The target is a YlbF family regulator from a Clostridiales bacterium: MAKQRDEFQYAKELGKALASSEELKRLRNAQAELELDKEAAKLYKEQKTGIVPADEETIKGSPVVAELVSAEEGFKGLLKTINGIIGFYVTGEEKIEIGDSGYSGCSGCGMSP

The starting design is a 69-residue minibinder: SSAYKNIKIIYMEESDEYLIIAYLPNGNIIGFAMARSEKSAERKAKKLARLRKKYLKKHGLPDDADDDD

Modelled complex:
Amino acid sequence: MAKQRDEFQYAKELGKALASSEELKRLRNAQAELELDKEAAKLYKEQKTGIVPADEETIKGSPVVAELVSAEEGFKGLLKTINGIIGFYVTGEEKIEIGDSGYSGCSGCGMSP
Amino acid sequence: SSAYKNIKIIYMEESDEYLIIAYLPNGNIIGFAMARSEKSAERKAKKLARLRKKYLKKHGLPDDADDDD
């Protein structure tokens, strides 16, 4: 009889909580708005692929892209906080983090805590 | 739960530990800390508040709480 693994059960519960989070809801709404705005979708795709550099004035010129970028940052911030909590229990180290120091500098940012 | 605007201290009763979260004015989480005592949590809240102000200034972002005498 195989022993039940608590970490997998808790990961499932965390996934459900994330799926219901305000940060993900905002992100999904922003993505849906982008799909409805072909001009914004084109601009976002070009900046994400590096064809057109993302700059503040270009992003401000598209409210749909600006909202999506903000929602992405919000969800990444939530995930980084969750990873920080996990790391605290795994390592016992008290960390203090602010800004994009843990995940800035990469477009994917999947390596952030 | 904290004296610093846009900084929340969350006490976790089961573990007797503190999670400190810093927010942008738009509600996005921008920073965090963990602490094992109320005293440490207050120190980290103060540090996060200072770092948050620096971050807002560095990135040209508005702050909806600029009240210090």
């Amino acid at each position: 009889m195989a022993k039940q693994r608590d970490e997998f059960q808790y990961a499932k519960e965390l996934g459900k909580a994330l799926a219901s989070s305000e940060e993900l809801k905002r992100l999904r709404n922003a993505q849906a708005e982008l799909e409805l705005d072909k001009e914004a979708a084109k601009l976002y795709k070009e900046q994400k692929t590096g064809i057109v550099p993302a700059d503040e004035e270009t992003i401000k010129g598209s409210p749909v892209v600006a909202e999506l970028v903000s929602a992405e940052e919000g969800f990444k911030g939530l995930l980084k906080t969750i990873n920080g909590i996990i790391g605290f229990y795994v390592t016992g180290e008290e960390k203090i983090e602010i800004g994009d120091s843990g995940y800035s500098g990469c477009s994917g940012c999947g390596m952030s805590p | 739960s904290s004296a610093y605007k846009n900084i929340k201290i969350i006490y976790m009763e089961e573990s007797d530990e503190y999670l400190i979260i810093a927010y942008l004015p738009n509600g996005n989480i921008i920073g965090f800390a963990m602490a094992r005592s109320e005293k440490s949590a207050e120190r980290k809240a103060k540090k996060l508040a200072r770092l948050r102000k620096k971050y807002l200034k560095k990135h040209g972002l508005p702050d909806d709480a600029d009240d210090d005498d």

The site has two parts. A helical face of the target presents Thr81, Gly84, Ile85, Phe88 and Tyr89. Beside it, a target strand running from Lys95 to Ile98 pairs with the binder's third strand, while its two isoleucines, Ile96 and Ile98, meet the binder's helix. Every residue mentioned here with a number of 70 or above belongs to the target, and the rest to the binder. All structures and effects on binding are a prediction model's informed guesses, not measurements.

## Step 1: G31N

G31N adds a side chain in the binder's third strand, where Gly31 only grazes the target's Glu97 and Ile98. In terms of predicted binding, it is a large step backward from the starting design. The binder can no longer be placed confidently, so no contacts explain the loss, though there may be little room for a side chain here.

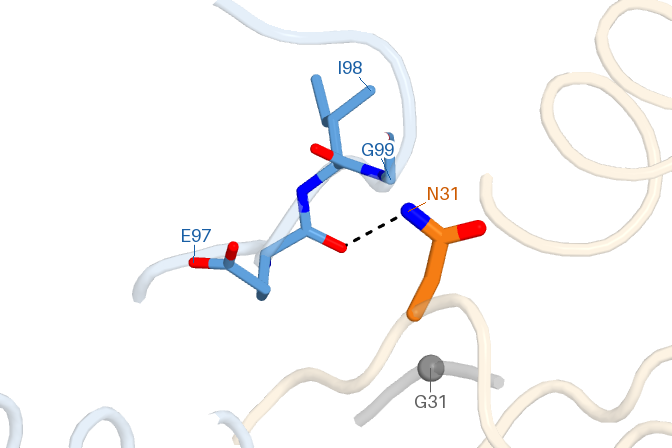
G31N near the target's Glu97, Ile98 and Gly99, with the old residue gray, the new one orange and the target's residues blue. In every panel, a dashed line is a polar contact in that particular model; the description keeps to bonds found in a majority of the models.

## Step 2: M34E

Further along that strand, Met34 rests against the target's Phe88 and shares a backbone hydrogen bond with Lys95. In the M34E variant, the binder's modelled hold on the target is weaker. No reliable bound structure emerges, but a charge probably suits this nonpolar patch poorly.

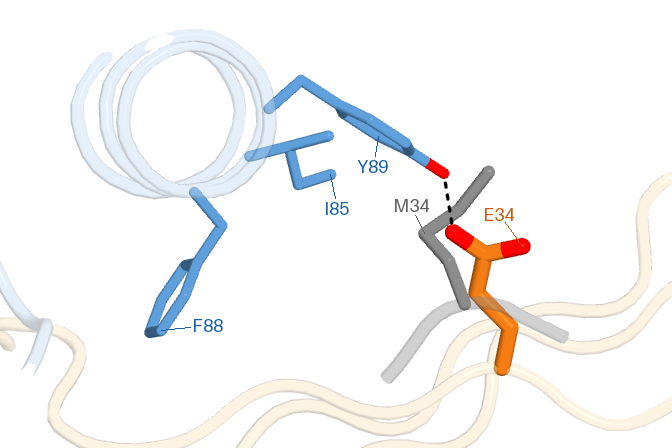
M34E beside the target's Ile85, Phe88 and Tyr89.

## Step 3: E17S

Glu17, in the binder's second strand, lies against the target's Phe88 and Tyr89 and hydrogen-bonds to the tyrosine. If the binder is edited by E17S, it is expected to bind far more strongly, and this variant becomes the best design so far.

Ser17 touches only Phe88, but the binder's Met12 now reaches both rings and Ser15 meets Tyr89, while Arg36 loses its salt bridge to Glu94. Removing a long, charged side chain plausibly lets its neighbours close around the aromatic pair.

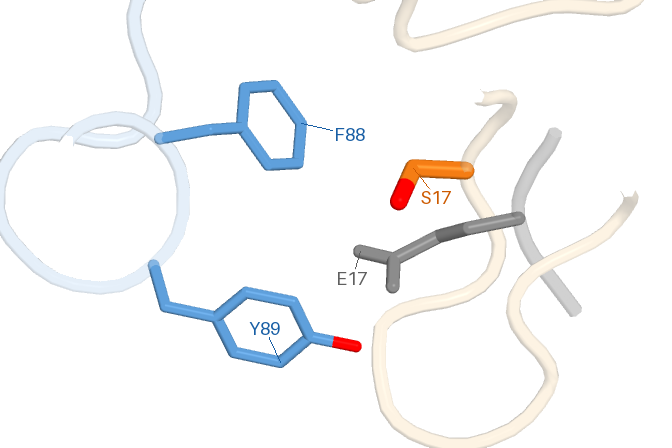
E17S beside the target's Phe88 and Tyr89.

## Step 4: F32L

Phe32, in the binder's third strand, spreads across the target's Lys80, Thr81, Gly84, Lys95 and Glu97. Under F32L, interaction with the target is predicted to be strongly disfavoured. Leu32 keeps the backbone hydrogen bond to Glu97 but otherwise meets only Thr81, and the binder's Ile29 loses touch with Leu78. Leucine seems too small to bridge the target's helix and strand.

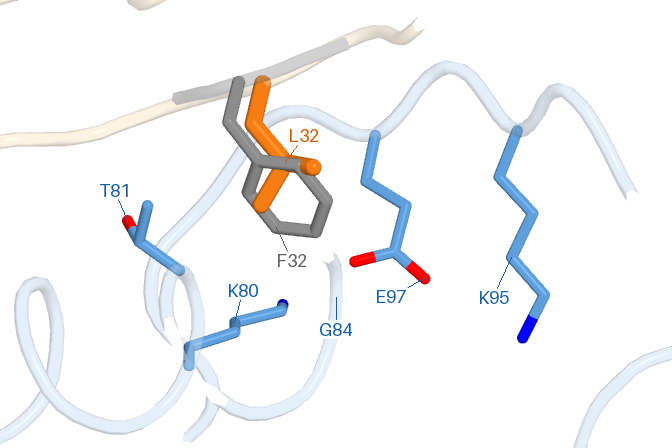
F32L among the target's Lys80, Thr81, Gly84, Lys95 and Glu97.

## Step 5: K8E

K8E reverses a charge in the binder's first strand, where Lys8 has no lasting contact with the target. For computed binding, it is neither a gain nor a loss, and it is not kept. Glu8 makes no lasting contact either, which probably explains the indifference.

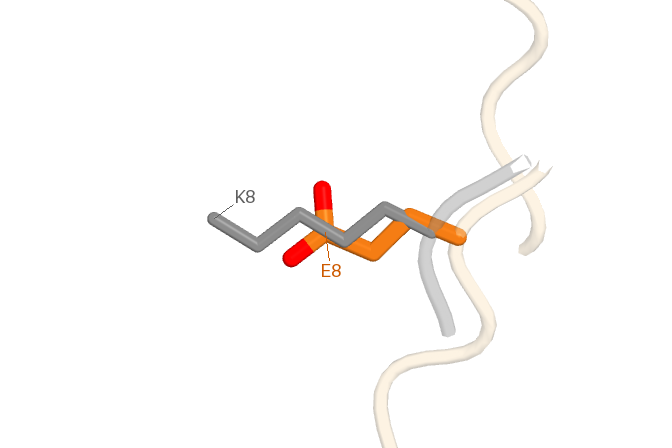
K8E, with no target residue near enough to be drawn.

## Step 6: M34L

M34L puts a branched side chain in place of the binder's Met34, which now touches the target's Ile85 and Phe88. The predicted hold on the target is stronger, so E17S/M34L becomes the best design so far.

Leu34 keeps the Phe88 contact and the backbone bond to Lys95 but loses Ile85, so the contacts do not explain the gain. Leucine stays nonpolar, unlike glutamate, and may give up less flexibility on binding than methionine.

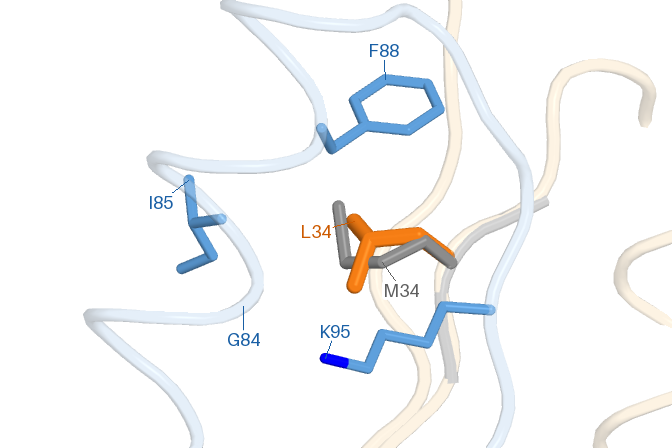
M34L near the target's Gly84, Ile85, Phe88 and Lys95.

## Step 7: F32L

F32L is now tried with Leu34 in place, where the binder's Phe32 still spans the target's helix and strand. With this substitution, the binder is expected to bind less strongly. Leu32 reaches Thr81 and Gly84 but no longer lies against Lys80, Lys95 or Glu97. The binder's Leu34 settles against Lys95, apparently without making up for the ring.

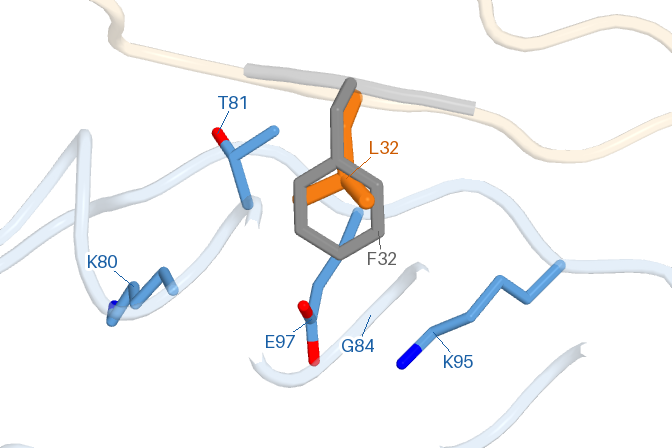
F32L with the target's Lys80, Thr81, Gly84, Lys95 and Glu97.

## Step 8: F32M

F32M exchanges the same bridging ring for a long, flexible side chain. Under this variant, the modelled interaction is disfavoured. Met32 touches the target's Thr81, Gly84 and Lys95 and keeps the backbone bond, yet like leucine it loses the packing against Lys80 and Glu97. This suggests that the ring's breadth matters beyond its being hydrophobic.

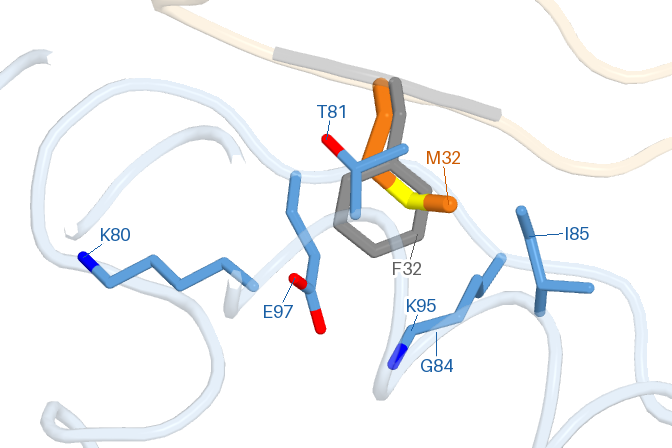
F32M among the target's Lys80, Thr81, Gly84, Ile85, Lys95 and Glu97.

## Step 9: R36W

Arg36, in a binder loop, touches the target's Phe88 and Glu94 and forms hydrogen bonds with Gly92 and Glu94. In terms of predicted binding, R36W is level with the best design so far and is not kept. Trp36 preserves these interactions and also leans on Gly92, so either large side chain appears to serve.

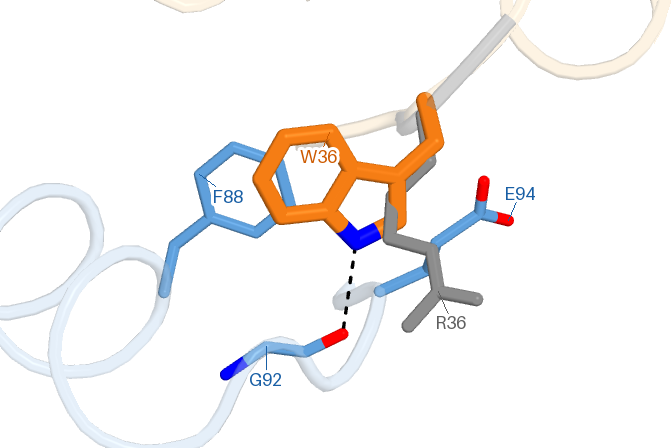
R36W beside the target's Phe88, Gly92 and Glu94.

## Step 10: K44R

Lys44, on the binder's helix, forms a salt bridge with the target's Glu94. In the K44R variant, the computed hold is essentially unchanged, and lysine stays. Arg44 keeps the bridge and adds packing against Glu94, so the two positive residues seem interchangeable.

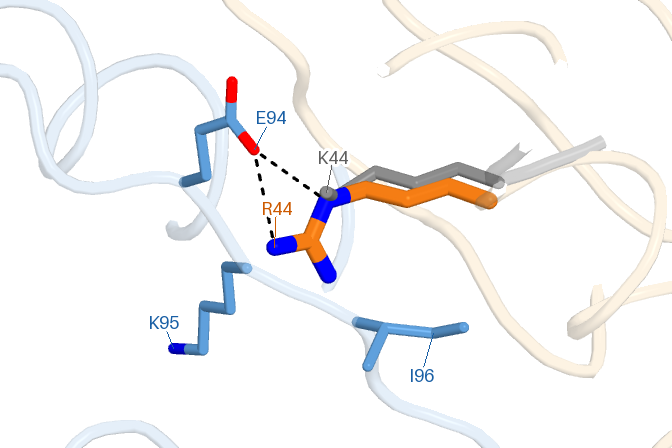
K44R near the target's Glu94, Lys95 and Ile96.

## Step 11: R52N

Arg52, further along the helix, only brushes the target's Ile98. Edited by R52N, the binder is predicted to bind about as strongly, and the substitution is set aside. Asn52 is just as marginal a neighbour of Ile98, suggesting that the position contributes little.

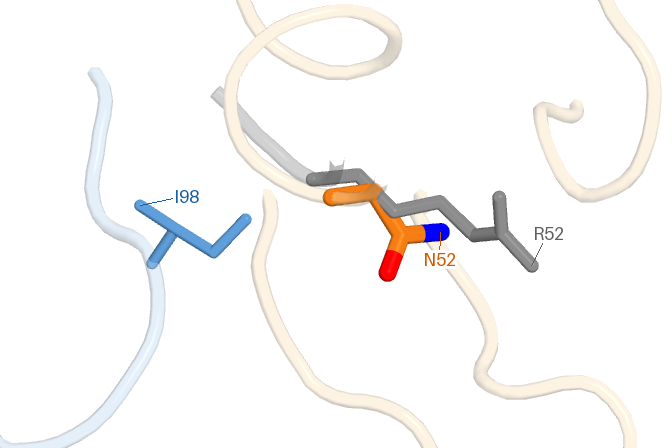
R52N near the target's Ile98.

## Step 12: L48N

Leu48, also on the binder's helix, sits against the target's Ile96 and Ile98. Under L48N, interaction is expected to be heavily disfavoured. Asn48 still touches both, so the likely cause is chemistry: a polar amide gives up water and receives no hydrogen bonds from isoleucine side chains in return.

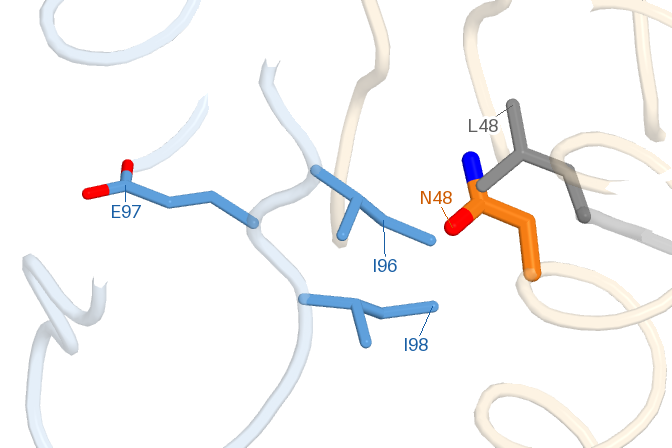
L48N beside the target's Ile96, Glu97 and Ile98.

## Step 13: L48D

L48D places a negative charge where the binder's Leu48 covers those two isoleucines. For modelled binding, it is a large step backward. The complex has no dependable predicted arrangement, which fits the idea that this patch rejects polar partners.

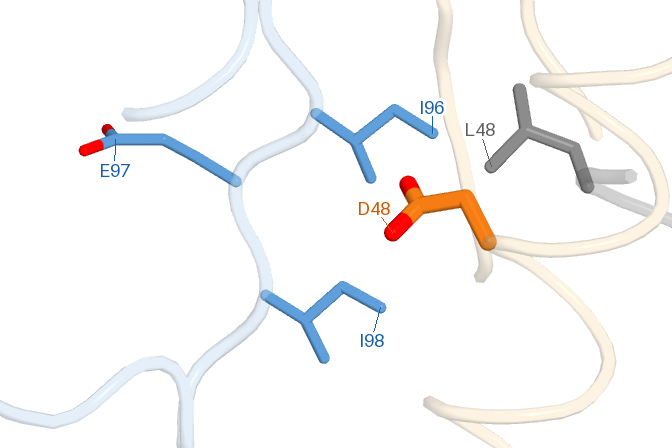
L48D with the target's Ile96, Glu97 and Ile98.

## Step 14: A33D

Ala33, in the binder's third strand, touches the target's Ile96. In the A33D variant, the predicted hold is far weaker. Asp33 still meets Ile96, but the binder's backbone loses hydrogen bonds from Leu34 to Lys95 and from Arg36 to Glu94, although the Arg36 salt bridge returns. A charge against isoleucine probably unsettles the strand pairing.

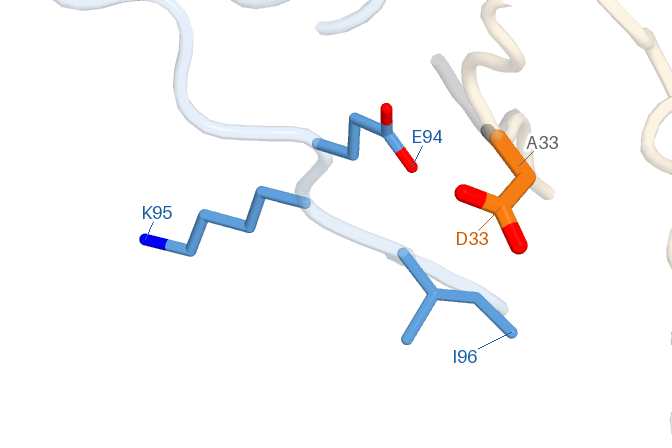
A33D near the target's Glu94, Lys95 and Ile96.

## Step 15: S15L

Ser15, in a binder loop, touches and hydrogen-bonds to the target's Tyr89. With S15L, the binder is expected to bind about as strongly, so serine stays. Leu15 contacts both Phe88 and Tyr89, but the hydrogen bond goes and the binder's Met12 loses Tyr89. These changes may simply cancel.

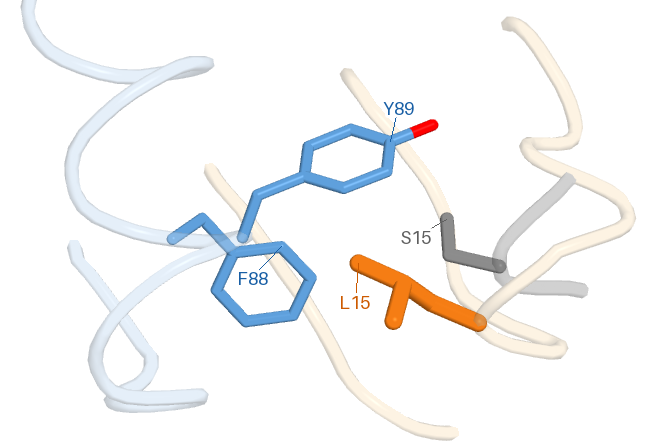
S15L beside the target's Phe88 and Tyr89.

## Step 16: L48M

L48M offers the target's Ile96 and Ile98 an unbranched side chain in place of the binder's Leu48. Under this variant, the computed interaction is largely unaffected, and leucine is retained. Met48 covers both isoleucines. Set beside asparagine and aspartate, it suggests that nonpolar character matters more here than exact shape.

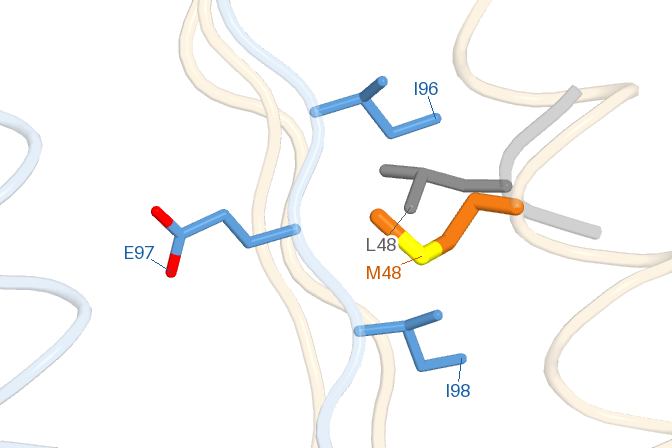
L48M near the target's Ile96, Glu97 and Ile98.

## Step 17: A33Y

A33Y puts an aromatic ring where the binder's Ala33 meets the target's Ile96. In terms of predicted binding, it falls far behind the best design so far. Tyr33 keeps that contact, but Ile30 comes off Ile98, Phe32 comes off Lys95, and Arg36 loses its backbone bond to Glu94. Bulk, like charge, seems to disturb the fit of the paired strands.

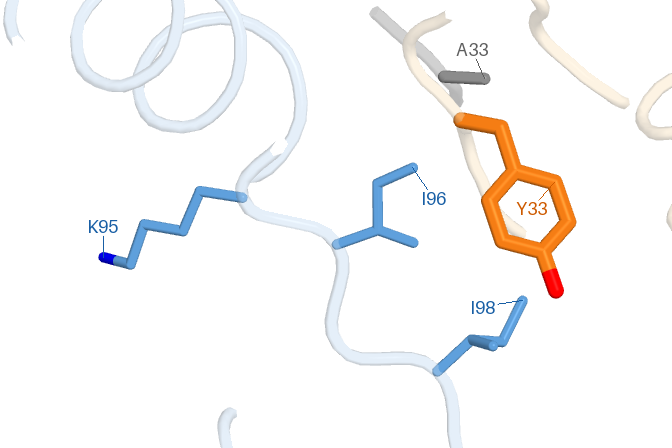
A33Y beside the target's Lys95, Ile96 and Ile98.

## What the target wants

The best design overall is E17S/M34L, which has a confidently modelled interface and is predicted to bind far better than the start: SSAYKNIKIIYMEESDSYLIIAYLPNGNIIGFALARSEKSAERKAKKLARLRKKYLKKHGLPDDADDDD

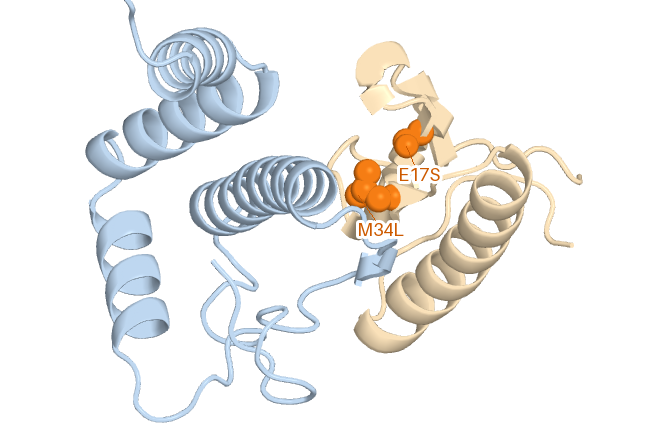
The final complex, with the target pale blue, the binder pale orange and the side chains changed by E17S/M34L as orange spheres.

The predictions favour a binder whose third strand pairs with the target's backbone at Lys95, Glu97 and Gly99. Along that strand they prefer glycine at 31, a broad phenylalanine ring at 32, a small alanine at 33 and a nonpolar residue at 34, with leucine ahead of methionine. The target's Ile96 and Ile98 call for leucine or methionine at binder position 48. Near Phe88 and Tyr89, a small serine at 17 does much better than glutamate.

Binder positions 8, 15, 36, 44 and 52 each tolerate the one substitution tried, without predicted gain. The predictions argue against negative charge on the nonpolar patches, a polar residue at 48, enlarging 31 or 33, and giving up the ring at 32.